Engineer: The target is a DUF1353 domain-containing protein: MNTLPTPTMKALPEVNRWLLLEPWGFEVKPDKDNSQNWNGPKIFLVPQGFEWDGASKPFHNSSFFVLPSCHWKLVVPSLEHDFMCDNRKLMAEQGVDSVHAARHFRRQLIRYRVNDDGFNDVWEMYTAVRYGGPQWEAYA

The starting binder is a nanobody, numbered sequentially along its chain: QVQLVESGGGLVQAGGSLRLSCAASGSISSSSIPGWYRQAPGKQRELVAAIINGGGTVYADSVKGRFTLSRDNAKNTVYLQMNSLKPEDTAVYYCNVESSGNYWGQGTQVTVSS

Backbone model:
Amino acid sequence: MNTLPTPTMKALPEVNRWLLLEPWGFEVKPDKDNSQNWNGPKIFLVPQGFEWDGASKPFHNSSFFVLPSCHWKLVVPSLEHDFMCDNRKLMAEQGVDSVHAARHFRRQLIRYRVNDDGFNDVWEMYTAVRYGGPQWEAYA
Amino acid sequence: QVQLVESGGGLVQAGGSLRLSCAASGSISSSSIPGWYRQAPGKQRELVAAIINGGGTVYADSVKGRFTLSRDNAKNTVYLQMNSLKPEDTAVYYCNVESSGNYWGQGTQVTVSS
């Protein structure tokens, strides 16, 4: 019973998005090199009704990647990262910066086995959000 | 609509144990996010433990290894087993369930004497 958790959602094919049908909770953890001053677990709840468009790729509709942006393995990594990017003020207030968010995205790509389809997909998606996506700092 | 009733609080000596229960009046779906929070006098409410549908069970660092969160879906009940209690654990403990709505219990007092 080691199945990966899957949100309750549906496709909105007319706009190429997903719709969250029930709340989704997730935890953000630091890596060793950015864990200084990390005070306890940081849990966030994505509300039902949240919409997202799969992986946040800087090369929209690019064929560089093995997986399409709407691939099922990308559902959770993109949901959580898109939520953090849409809620940057909340993230900053909670001590989560854009590096934490990008590294969380990479962690979830690996957890959902994106690297089984190609290591380059994880690396390219991570670098796209880390260096090409929204940037913000945590409040002190 | 869900109503939550906490029980199992009380006075206990340091090193002791308590088991808190949170009984729900309605069915709690598997996609719900049940948890326990606590608030000591003069402090902000803080997360103690939660079962999150995207990541399993999460514990505050101060309680890891001492507290265990569990649920019994047949009884619509969530439990917090608190072992090796410390005076710093003294607080009002609140049950919370997030689902289609956000529900809170009225709280149960836990007091740990030294």

Analyst: All structures and binding outcomes here are computed predictions, with no assay behind them.

Engineer: What happens with I to M at position 52 and G to N at 54, in the binder's CDR2?

Analyst: The calculation strongly disfavors the pair, and no reliable pose emerges. In the parent sequence, I52 rests against the target's G25, F26 and I43, while G54 hydrogen-bonds to target G25, backbone to backbone, and to R111. A side chain at 54 may crowd this close approach, but either substitution could be responsible.

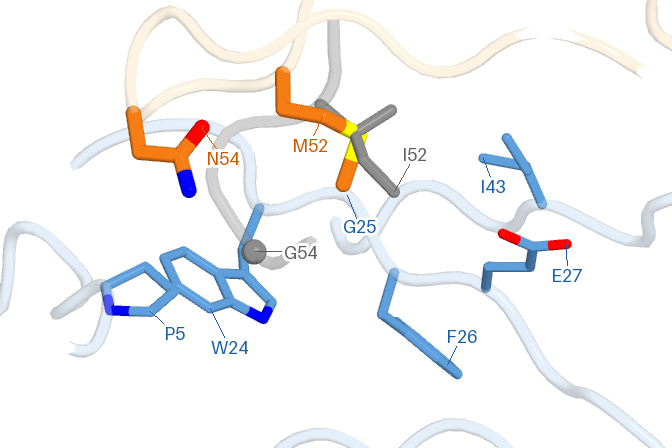
Binder substitutions I to M at 52 and G to N at 54 near target G25, F26 and I43, with old side chains gray, new ones orange and target residues blue. These views use one predicted model apiece and draw its polar contacts as dashes; only those that persist from model to model count as bonds in the text.

Engineer: And S to F at 29, in CDR1, with N to P at 53?

Analyst: This mutant ranks far worse, with no dependable placement. Binder S29 only grazes target E22, but N53 hydrogen-bonds to the target backbone at P23 and G25 and lies against W24. Proline cannot donate hydrogen bonds, which makes it the likelier cause.

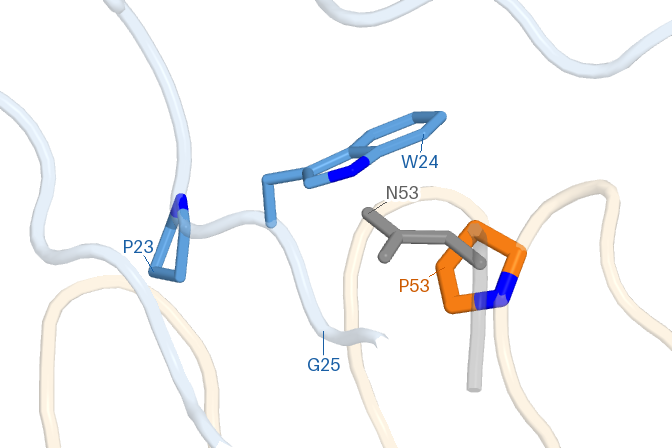
N to P at 53, overlaid on the parent's pose, with target P23, W24 and G25.

Engineer: What about V to T at 58 alone?

Analyst: The predicted effect is strongly negative, and the pose becomes uncertain. Binder V58 contacts target E27, P41 and I43. Threonine has a similar shape but trades a methyl for a hydroxyl, perhaps giving up nonpolar contact that this particular parent needs.

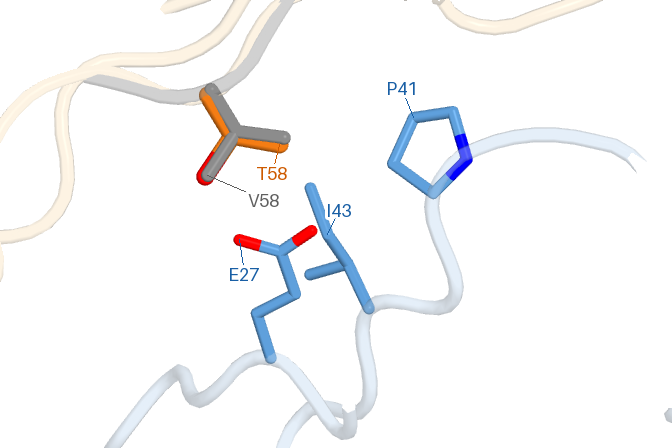
V to T at 58, overlaid on the parent's pose, with target E27, P41 and I43.

Engineer: How does I to L at 52 fare?

Analyst: The modelled interface improves greatly, and this becomes the parent sequence. Leucine keeps target G25, F26 and I43 and adds E27, while binder I33 gains target P23 and W24. Its different branching may help both loops settle in this setting.

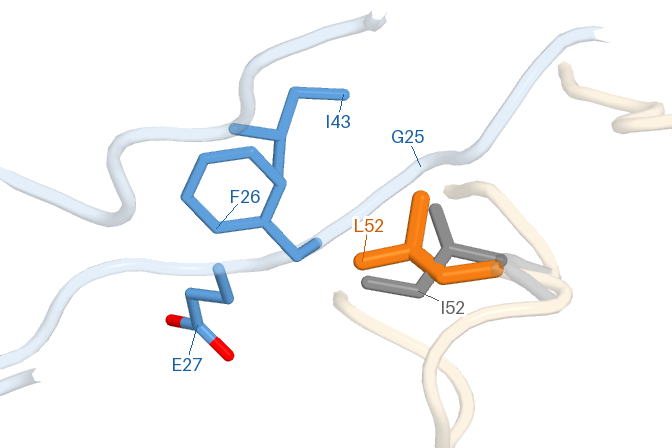
I to L at 52, with target G25, F26, E27 and I43.

Engineer: What of P to L at 34, in CDR1, with S to T at 100, in CDR3?

Analyst: The mutant ranks better, so both carry forward. Neither new residue steadily touches the target, and S100 only brushed its Q48. Binder S32 gains target P23, I33 shifts from P23 and W24 to I43, and binder S31 loses its hydrogen bond to target E22. Any benefit seems indirect and cannot be assigned to either substitution.

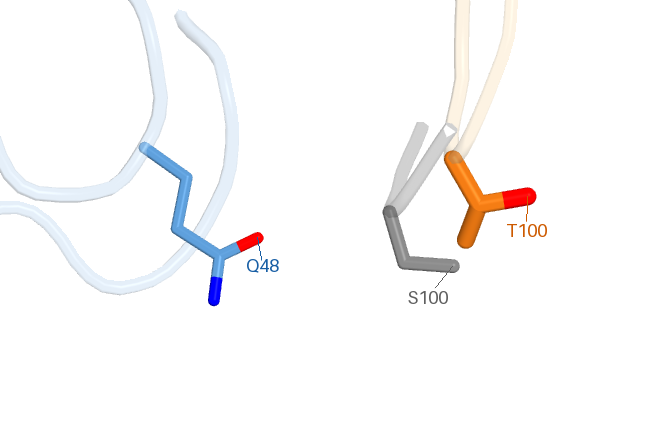
S to T at 100, with target Q48.

Engineer: Suppose we combine S to A at 32, L to I at 52 and T to I at 57?

Analyst: The predicted effect is neutral, and the parent sequence stays. Binder A32 contacts target P23 and W24 as serine does, I52 keeps F26, E27 and I43 but loses G25, and position 57 makes no lasting contact. Isoleucine at 52 thus looks acceptable in this combination.

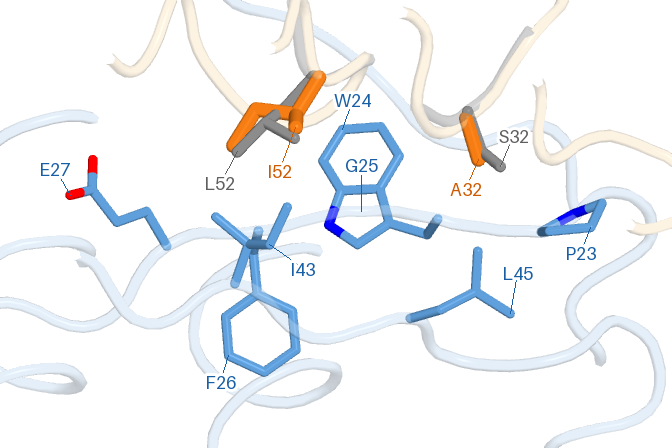
L to I at 52 and S to A at 32, with target P23 through E27, I43 and L45.

Engineer: And S to F at 99, in CDR3?

Analyst: The modelled interface deteriorates sharply. Binder S99 skims target P23, whereas phenylalanine lies against E22. Binder S31 regains its bond to E22, but S32 loses target P23 and I33 loses I43. The substitution seems to unsettle neighboring CDR1.

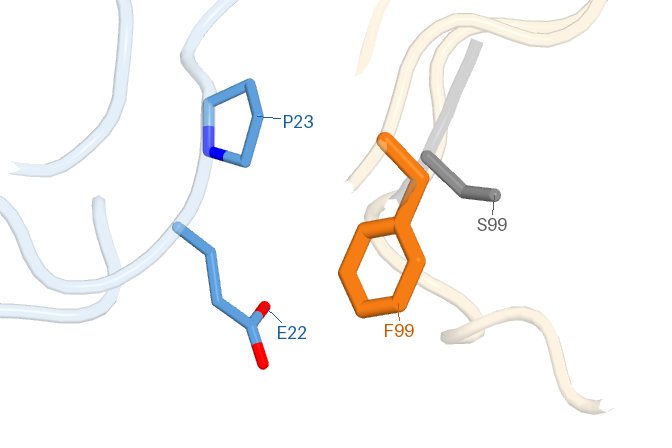
S to F at 99, with target E22 and P23.

Engineer: What about L to F at 52, G to Y at 54 and V to T at 58?

Analyst: They are heavily disfavored by the calculation, which finds no convincing pose. All three alter binder residues that meet the target's G25 to E27 strand. Two aromatic rings may overcrowd it, though the individual effects cannot be separated.

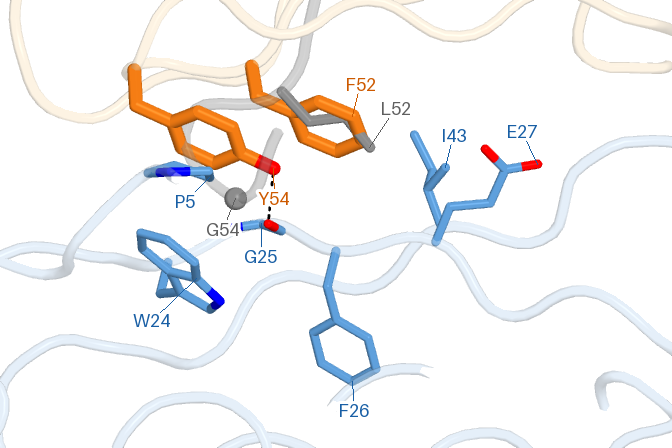
L to F at 52 and G to Y at 54, with target W24 through E27 and I43.

Engineer: How about L to T at 34 with V to T at 58?

Analyst: It ranks about the same and is not kept. Binder position 34 stays clear of the target. T58 loses target I43 but still touches E27 and P41, and now hydrogen-bonds to E27. Binder S32 gains a bond to the target's P23 backbone, while L52 loses G25. The new bonds may offset the lost packing, so threonine's cost appears to depend on context.

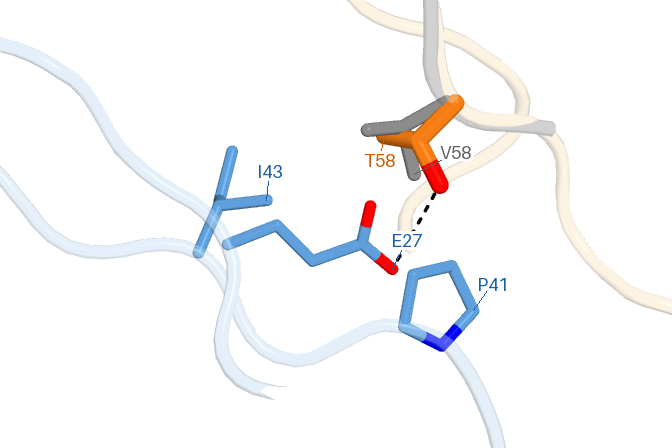
V to T at 58, with target E27, P41 and I43.

Engineer: What follows from N to D at 53, G to V at 54 and Y to D at 59?

Analyst: The mutant ranks much worse and docks differently. The binder's hydrogen bonds to target P23, G25 and R111 give way to salt bridges from D53 to target R106 and R107, near the like-charged target D31. Binder V54 rests on R107, and position 59 grazes target R113 instead of P41. The salt bridges apparently fail to replace the backbone pairing.

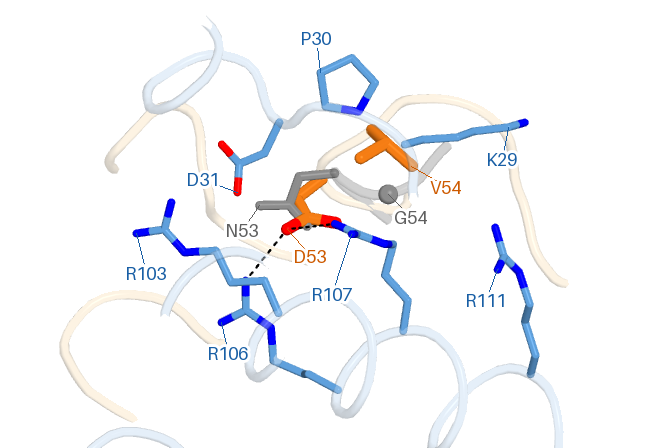
N to D at 53 and G to V at 54, with the parent overlaid on the mutant's pose near target D31, R106 and R107.

Engineer: And N to D at 53, G to L at 55 and Y to D at 59?

Analyst: The predicted effect is very negative, with no trustworthy pose. Binder G55 lightly touches target P5, G25 and R111, so leucine may lack room. Aspartate also lacks the hydrogen-bond donor of N53's side chain, although no substitution is isolated here.

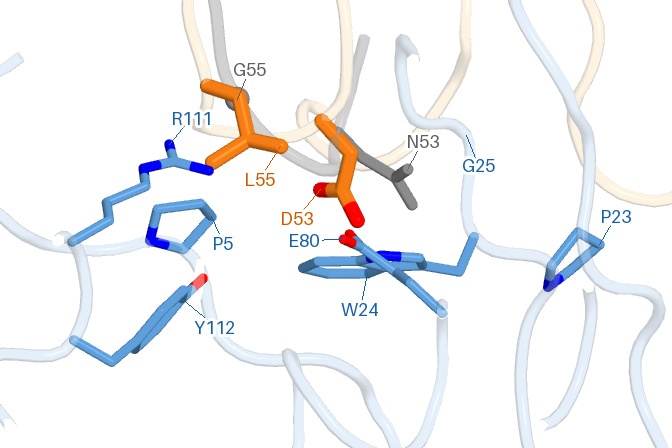
N to D at 53 and G to L at 55, overlaid on the parent's pose, with target P5, P23, G25 and R111.

Engineer: What does S to L at 32 do?

Analyst: It ranks worse. Binder S32 sits against target P23 and W24, but leucine holds neither. Binder I33 trades target I43 for G25, and binder E98 gains P23. The spot probably suits only a small side chain.

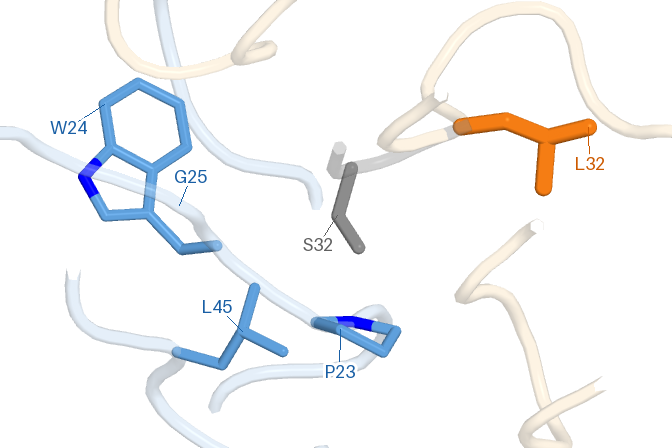
S to L at 32, with target P23, W24, G25 and L45.

Engineer: How about V to T at 58 with G to L at 101, in CDR3?

Analyst: The modelled interface deteriorates substantially. Binder T58 hydrogen-bonds to target E27 and keeps P41 and I43, while position 101 has no steady contact. Binder S31 bonds to target E22, and I33 and E98 gain target P23, but S32 loses P23 and I33 loses I43. That resembles the CDR1 shift with F99, though its source is unclear.

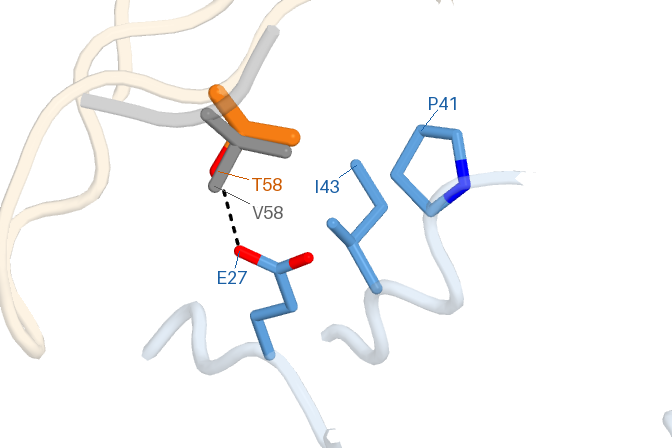
V to T at 58, with target E27, P41 and I43.

Engineer: And S to F at 30, S to N at 32 and S to I at 99?

Analyst: The calculation strongly disfavors them. None holds the target, so binder position 32 loses P23 and W24, and the faint contacts of 30 and 99 disappear. Again binder S31 bonds to target E22 while I33 loses I43. Added bulk may displace CDR1.

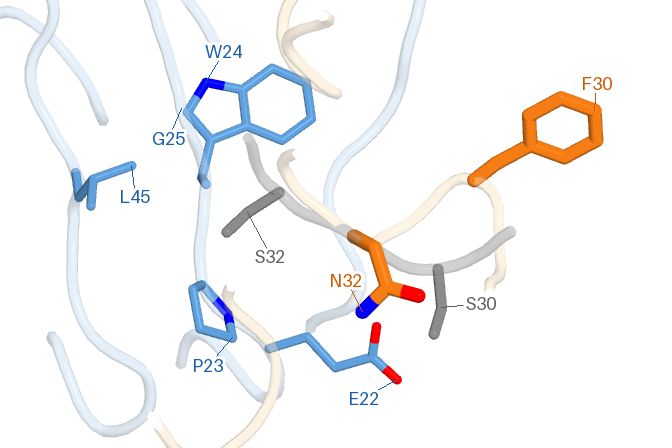
S to N at 32 and S to F at 30, with target E22 through G25 and L45.

Engineer: What about S to A at 32, L to I at 52 and E to Q at 98, in CDR3?

Analyst: This is favored by the calculation and becomes the parent sequence. Binder A32 keeps target P23 and W24, and I52 keeps G25, F26 and E27 but loses I43. Q98 settles against target L45, which glutamate hardly reached. Removing a charge beside leucine plausibly helps, since the same substitutions at 32 and 52 were neutral alongside I57, but Q98 is never tested alone.

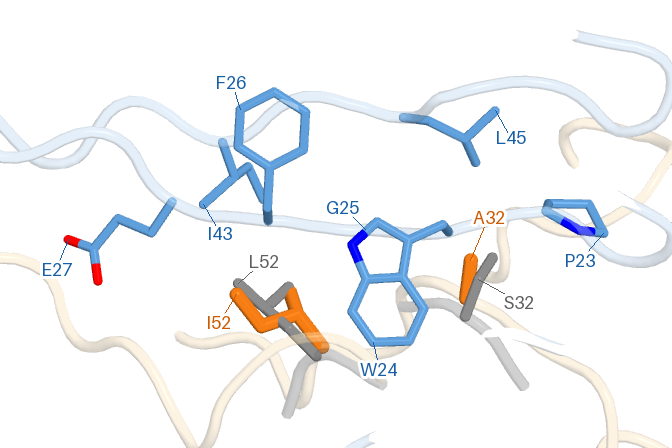
L to I at 52 and S to A at 32, with target P23 through E27, I43 and L45.

Engineer: And S to D at 99?

Analyst: It ranks far worse and is dropped. Binder D99 still brushes target P23 but no longer L45. Binder A32 loses target P23 and W24, and I52 loses E27. Like phenylalanine, aspartate seems to disturb its neighbors' packing.

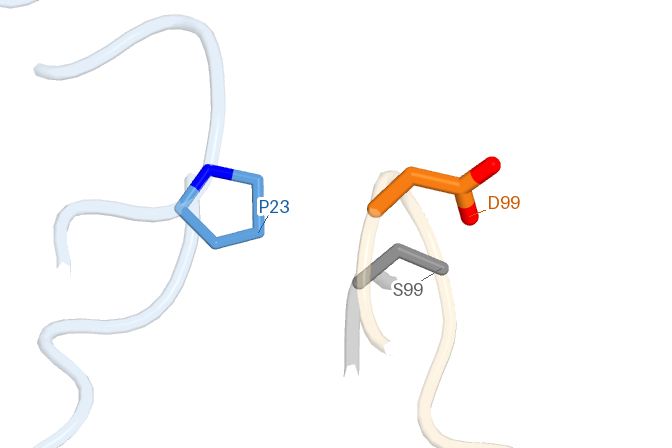
S to D at 99, with target P23.

Engineer: Which design is best overall?

Analyst: The current parent sequence, with A32, L34, Q98 and T100 and the original I52 restored. It ranks far better than the start, with a confidently predicted interface: QVQLVESGGGLVQAGGSLRLSCAASGSISSSAILGWYRQAPGKQRELVAAIINGGGTVYADSVKGRFTLSRDNAKNTVYLQMNSLKPEDTAVYYCNVQSTGNYWGQGTQVTVSS

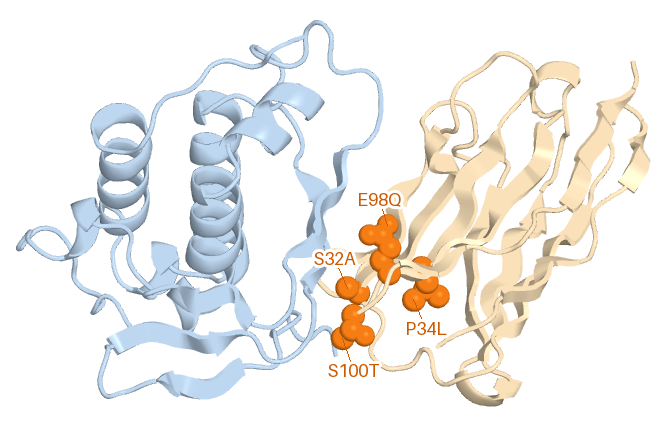
The whole final complex, with the target pale blue, the binder pale orange and side chains that differ from the start as orange spheres.

Engineer: What does this target want from a binder?

Analyst: The predictions favor CDR2 lying along the target's P23 to E27 stretch, with binder N53 and G54 hydrogen-bonding to its backbone and G54 also reaching target R111. Around them, aliphatic side chains supply the packing: isoleucine or leucine at binder 52, plus I33, framework L47 and V58 over target P41, I43 and L45. The predictions also favor serine or alanine at binder 32 against target P23 and W24, serine at 99 and, less certainly, uncharged glutamine at 98 beside target L45.

They disfavor bulk at binder 32 and phenylalanine or aspartate at 99, while threonine at 58 is risky. Every mutant altering 53, 54 or 55 ranks far worse, though always with several substitutions, so that turn is best left intact.